The site on this phage related protein from Anoxybacillus posed a mixed chemical problem. Its largely helical surface set methionines and phenylalanines, which favor burial, beside aspartates and a glutamine, which need polar partners when water is displaced. A nanobody (VHH) of 122 residues was varied against it, one replacement at a time. All structures and binding effects described here, however plausible, were computed predictions and were not measured.

Target sequence: MQIGEKQIGLKATPLALLYYKQAFNSDLIGDMMKMQSLADDPSTFDSVLLLQIAWAMAKAHEGVGKPFPDFTTWVAELDSFDFSDTTVMGAIMDEATDGFFRRSGRNGGNTK

Starting nanobody: EVQLVESGGGLVQPGGSLRLSCAASGFAFFLFRMSWVRQAPGKGLEWIGRIKAAGGATYNPSLESLVTISRDNSKNTLYLQMNSLRAEDTATYYCARNAILSSDPYFGMDYWGQGTTVTVSS

Residues were numbered sequentially along each chain, without an antibody numbering scheme. In the starting model, the binder's CDR1 loop lay against target A39, F45, M89 and M93, while binder R33 and K52 engaged target D94 and D98. CDR3 reached target Q36, D40, T97 and F101. Each candidate was compared with the baseline, meaning the best design up to that point.

## Candidate 1: A28V

Binder A28, in CDR1, rested against target A39 and shared a backbone hydrogen bond with it. Replacement with valine was predicted to boost binding. V28 kept both interactions and also reached target P42 and F45, while binder L31 gained contact with target M35. The branched side chain probably covered nonpolar surface that alanine was too short to reach. A28V entered the baseline.

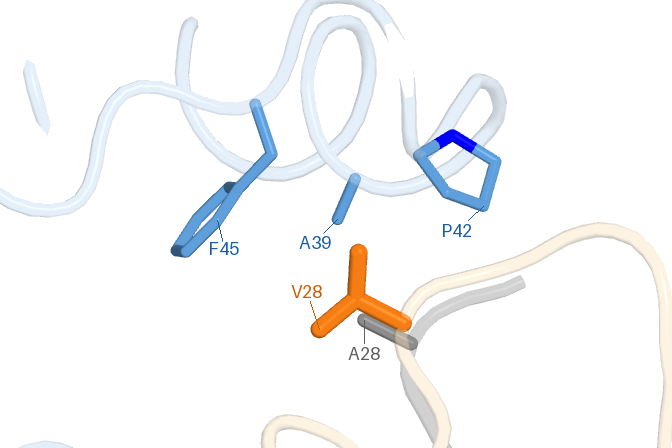
A28V beside target A39, P42 and F45, with the old side chain in gray, the new one in orange and target residues in blue. Here and below, any dashes link polar atoms that lie close in one sampled model; some don't hold up in repeat predictions, and the text doesn't count them.

## Candidate 2: F30S

F30S removed a CDR1 ring that lay against target T86 and M89. Predicted binding was about the same, and the baseline stood. Serine contacted only T86, but binder L31 picked up target M89, which may have compensated for the missing ring.

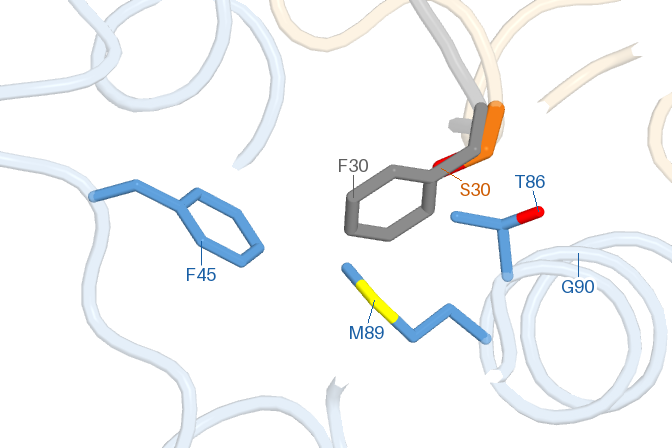
F30S with target F45, T86, M89 and G90.

## Candidate 3: S103A

In CDR3, S103A took the hydroxyl from a serine that touched target F101. No appreciable change in binding was predicted, so serine stayed. Alanine only grazed target T97, D98, F101 and R102, and the result suggested that the hydroxyl contributed little.

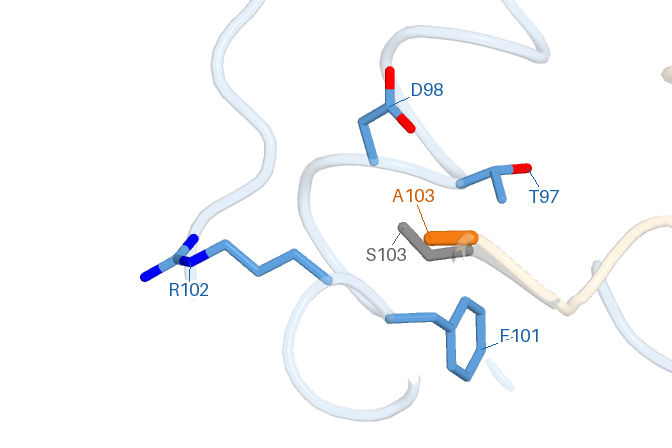
S103A with target T97, D98, F101 and R102.

## Candidate 4: L101F

Binder L101, a CDR3 residue nestled against target M32, M33 and F101, was replaced with phenylalanine. The candidate was predicted to bind about as well as the baseline and was set aside. The ring kept target M33 and F101 and exchanged M32 for Q36, apparently an even trade between hydrophobic side chains.

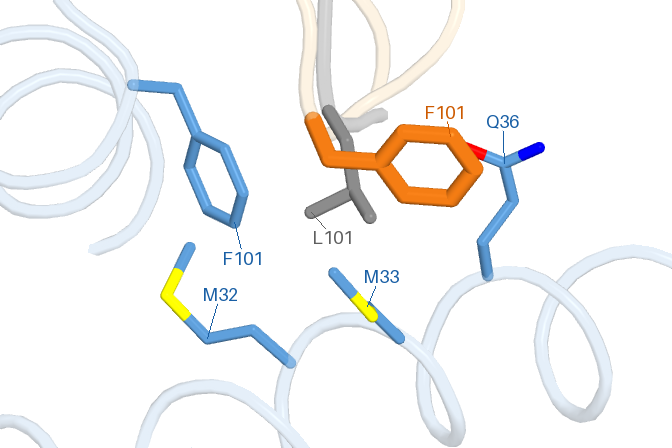
Binder L101F with target M32, M33, Q36 and F101.

## Candidate 5: F107L

F107L altered a CDR3 residue that had no lasting contact with the target. It left predicted binding essentially unchanged and was not adopted. Leucine merely brushed target R103, so neither side chain seemed to bury much target surface.

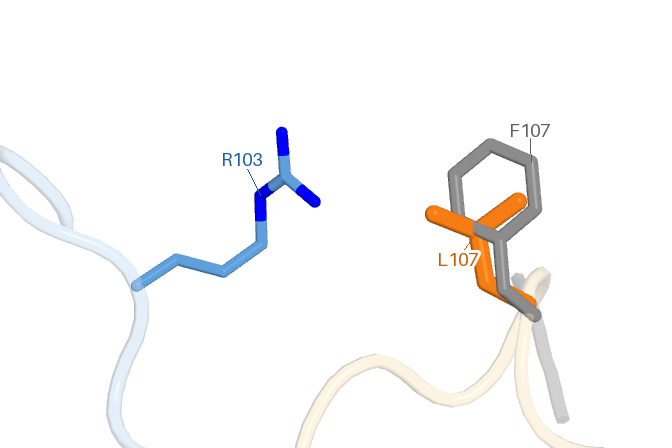
F107L with target R103.

## Candidate 6: N98Y

Binder N98, also in CDR3, lacked a consistent partner on the target. Its replacement with tyrosine gave a predicted gain in binding and was carried forward. Y98 found no regular partner either, and contacts were lost between binder L31 and target M35 and between binder F32 and target Q36. The contacts did not explain the gain, although an effect on loop conformation was possible.

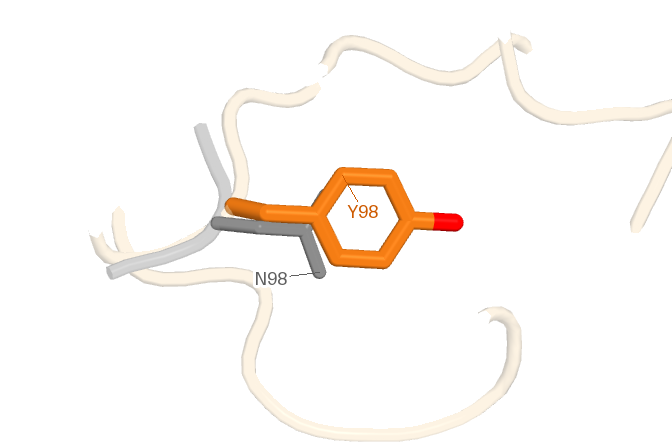
N98Y, with no target residue near enough to be drawn.

## Candidate 7: A99S

A99S added a hydroxyl to a CDR3 alanine in marginal contact with target Q36. The candidate was predicted to bind better and became the baseline. S99 formed a hydrogen bond with Q36. Target T97 also gained a hydrogen bond with the backbone of binder I100 and a contact with binder S103. The small hydroxyl probably gave the glutamine a polar partner and helped seat the adjoining loop.

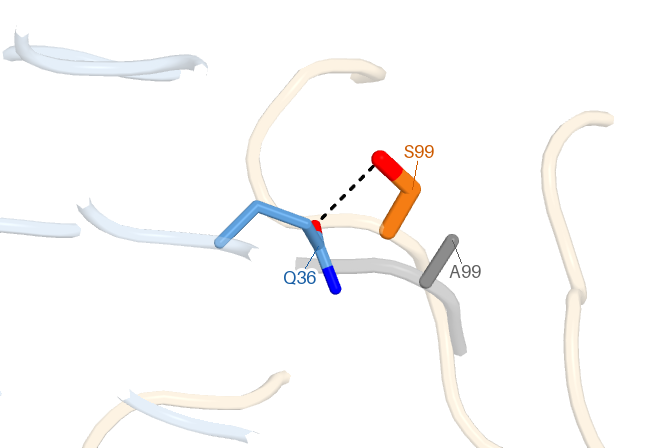
A99S with target Q36.

## Candidate 8: R97H

At the base of CDR3, R97H replaced an arginine that formed a salt bridge with target D40. This was predicted to diminish binding, and arginine was retained. Histidine scarcely reached D40, although binder L101 gained contact with target Q36. Being shorter and mostly uncharged at neutral pH, histidine was probably unable to sustain the charge pair.

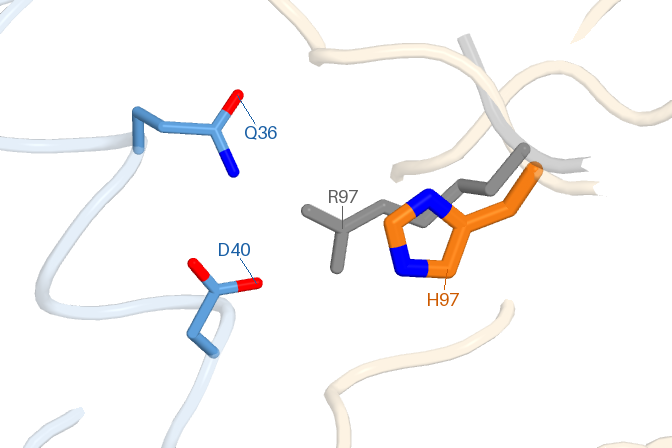
R97H with target Q36 and D40.

## Candidate 9: M109V

M109V put a shorter, branched side chain at a CDR3 position that did not regularly touch the target. The predicted effect on binding was neutral, leaving the baseline in place. Valine was likewise disengaged, consistent with a position outside the working interface.

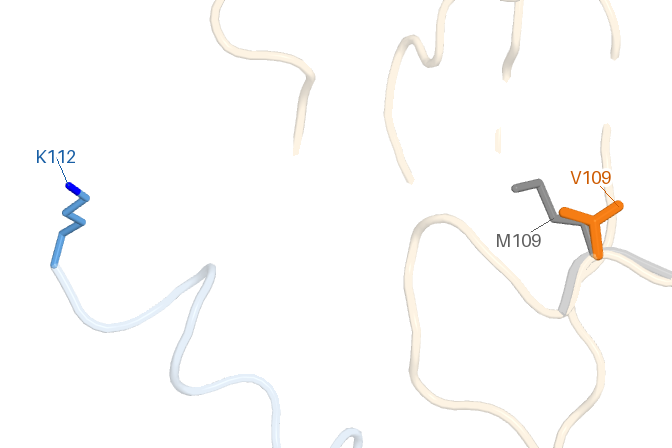
M109V with target K112.

## Candidate 10: Y106R

Binder Y106, in CDR3, had no persistent target contact in the baseline and was replaced with arginine. Neither a gain nor a loss was predicted, and tyrosine stayed. Although the site carried several acidic residues, the arginine paired with none, suggesting that added positive charge needed a partner within reach to be useful.

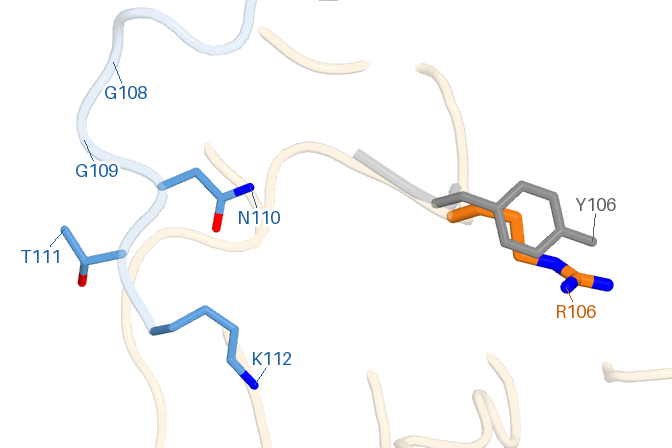
Y106R with the target segment from G108 to K112.

## Candidate 11: I100Y

I100Y changed a CDR3 residue that sat against target M35, Q36 and M93 while its backbone formed hydrogen bonds with target Q36 and T97. The result was a predicted loss of binding, so isoleucine was kept.

Tyrosine preserved the packing, reached target A39 and formed a hydrogen bond with the backbone of target M32. Binder F30, L31 and F107 also gained contacts. However, the hydrogen bonds from the backbone at position 100 disappeared, as did the bond from binder S99 to target Q36. Binder R33 and S103 lost their packing against target D94 and T97, respectively. The larger ring probably displaced the loop, costing more than the new contacts returned.

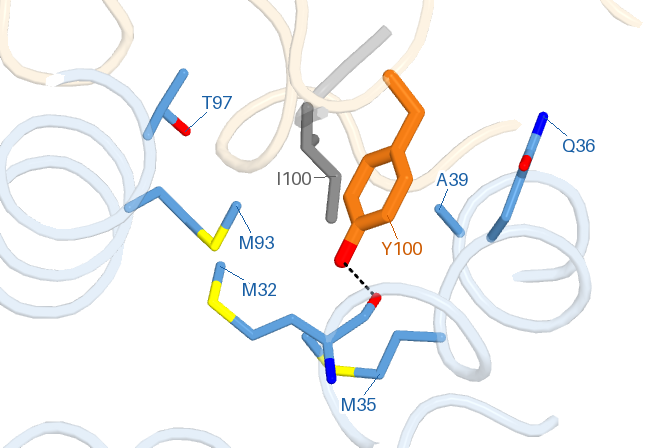
I100Y with target M32, M35, Q36, A39, M93 and T97.

## Candidate 12: S103A

S103A recurred on the updated baseline, where the serine touched target T97 and formed a hydrogen bond with the backbone of target F101. Predicted binding again held level, and the replacement was not kept. Alanine lost the hydrogen bond but stayed against T97, implying that this bond was dispensable.

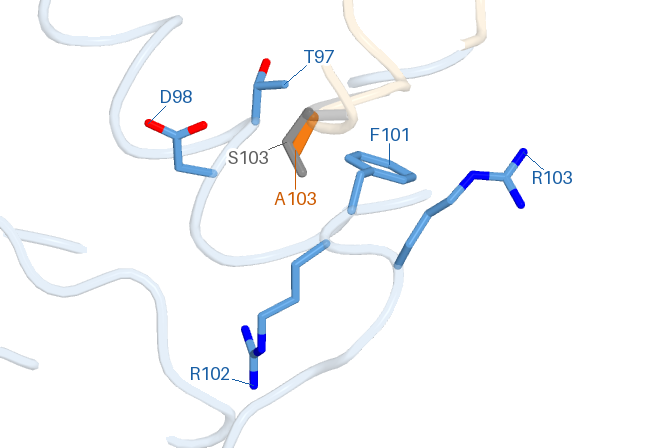
S103A with target T97, D98, F101, R102 and R103.

## Candidate 13: F107I

Binder F107, still without a stable target partner, was replaced with isoleucine. The candidate was predicted to bind much like the baseline, which was retained. Isoleucine did not engage the target either, so the shape of this hydrophobic side chain appeared unimportant.

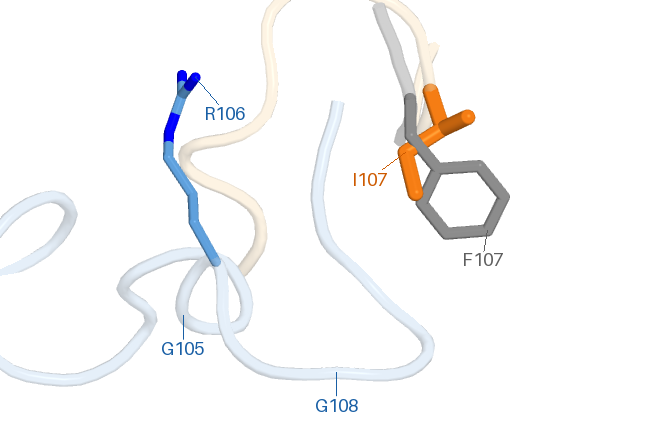
F107I with target G105, R106 and G108.

## Candidate 14: S103F

S103F placed a ring where the binder's serine had met target T97 and the backbone of target F101. This candidate was predicted to bind far worse and was dropped. Phenylalanine lay against target D98, F101 and R102 without the serine's hydrogen bond. Binder S99 also lost its bond to target Q36, and binder R33 its packing against target D94. Because alanine had been tolerated, bulk that shifted the loop was a likelier cause than the missing hydroxyl.

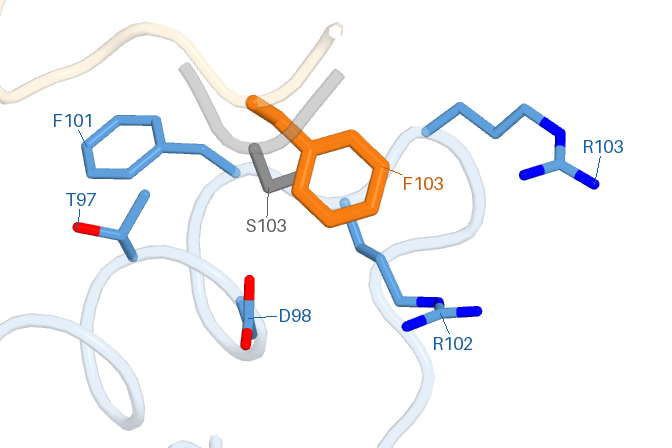
S103F with target T97, D98, F101, R102 and R103.

## Candidate 15: F107S

F107S exchanged the unengaged CDR3 ring for a small polar group. It made no real difference to predicted binding, and the baseline remained. Serine formed no durable target contact, supporting the view that hydrophobicity was unnecessary here.

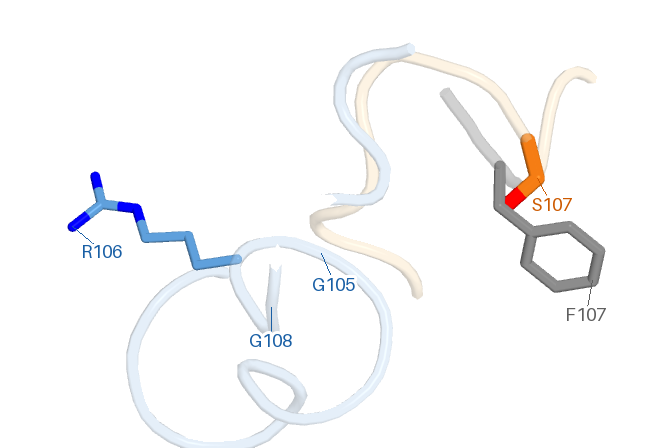
F107S with target G105, R106 and G108.

## Candidate 16: F107H

F107H introduced a polar ring at the same position, where phenylalanine had no firm hold on the target. Binding was predicted to be comparable, and histidine was not carried forward. Its ring nitrogens found no regular target partner, which probably explained the lack of effect.

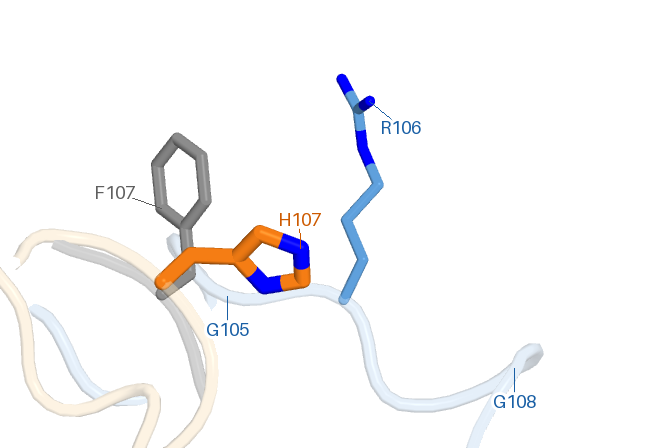
F107H with target G105, R106 and G108.

## Candidate 17: S102N

Binder S102, in CDR3, only skimmed target T97 and F101. Replacement with asparagine was predicted neither to boost nor to diminish binding, so serine remained. The longer amide made the same faint contacts and apparently offered the target nothing more.

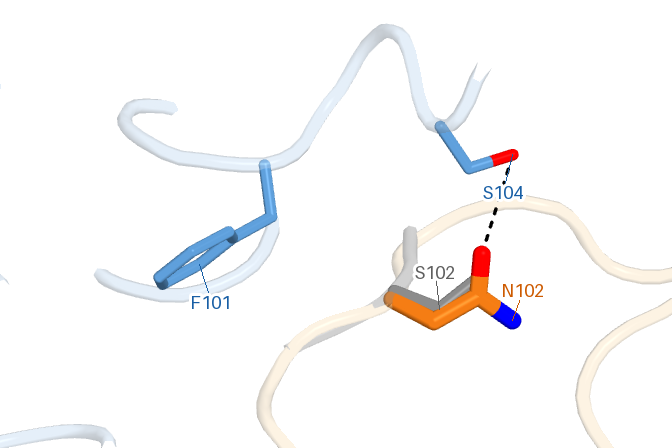
S102N with target F101 and S104.

## Candidate 18: F27H

In CDR1, F27H altered a ring in light contact with target A39, D40 and P42. Predicted binding stayed close to that of the baseline, which was kept. Histidine settled against D40 without a hydrogen bond or salt bridge, suggesting that either ring served at this edge of the interface.

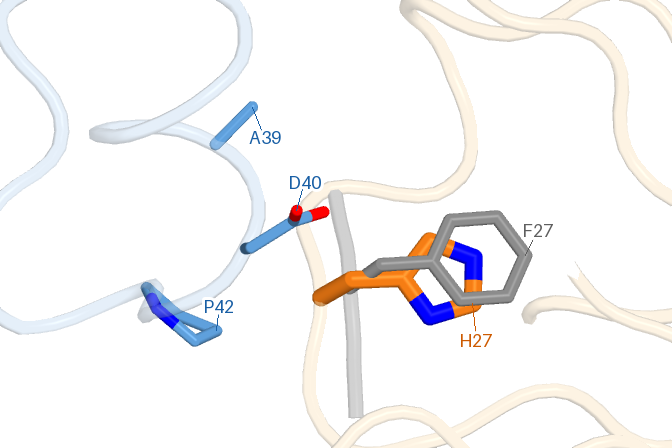
F27H with target A39, D40 and P42.

## Candidate 19: F107Y

F107Y added a hydroxyl to the CDR3 ring that lacked sustained target contact. The prediction was for similar binding, and phenylalanine stayed. Tyrosine just grazed target G105, and like the other replacements here it seemed too peripheral to matter.

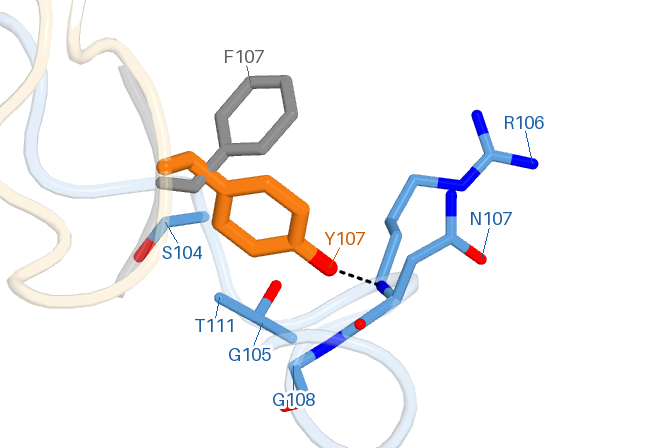
F107Y with target S104, G105, R106, N107, G108 and T111.

## The resulting design

The best design was candidate 7, which carried A28V, N98Y and A99S. It was predicted to bind far better than the starting nanobody, and its interface was modelled with confidence.

Final nanobody: EVQLVESGGGLVQPGGSLRLSCAASGFVFFLFRMSWVRQAPGKGLEWIGRIKAAGGATYNPSLESLVTISRDNSKNTLYLQMNSLRAEDTATYYCARYSILSSDPYFGMDYWGQGTTVTVSS

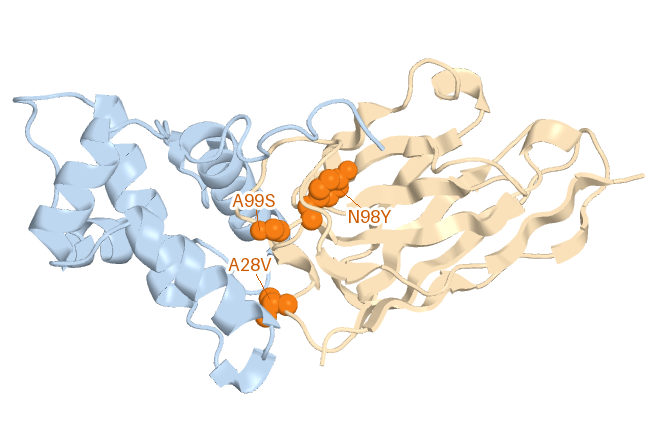
The whole final complex, with the target in pale blue, the binder in pale orange and the side chains that differ from the start as orange spheres.

## What the predictions favored

On the target's nonpolar patches, the predictions favored medium-sized hydrophobic side chains: binder V28 against target A39, P42 and F45, and binder I100 against target M35 and M93. Binder L31 covered target F45 and M93, and either leucine or phenylalanine served at binder position 101.

The polar groups called for well-placed partners, namely arginine at binder position 97 for target D40 and serine at 99 for target Q36. Binder R33 and K52, with the backbone of A53 and A54, held the acidic patch at target D94 and D98, although these positions were never varied. Tyrosine was preferred to asparagine at binder position 98 for reasons the contacts did not reveal.

Binder positions 27, 30, 102, 106, 107 and 109 tolerated the replacements tried but gained nothing from them. The predictions argued against giving up the salt bridge to target D40, and against large rings at binder position 100 and especially 103, where a small serine or alanine fitted and extra bulk came at the expense of CDR3's hydrogen bonds to the target.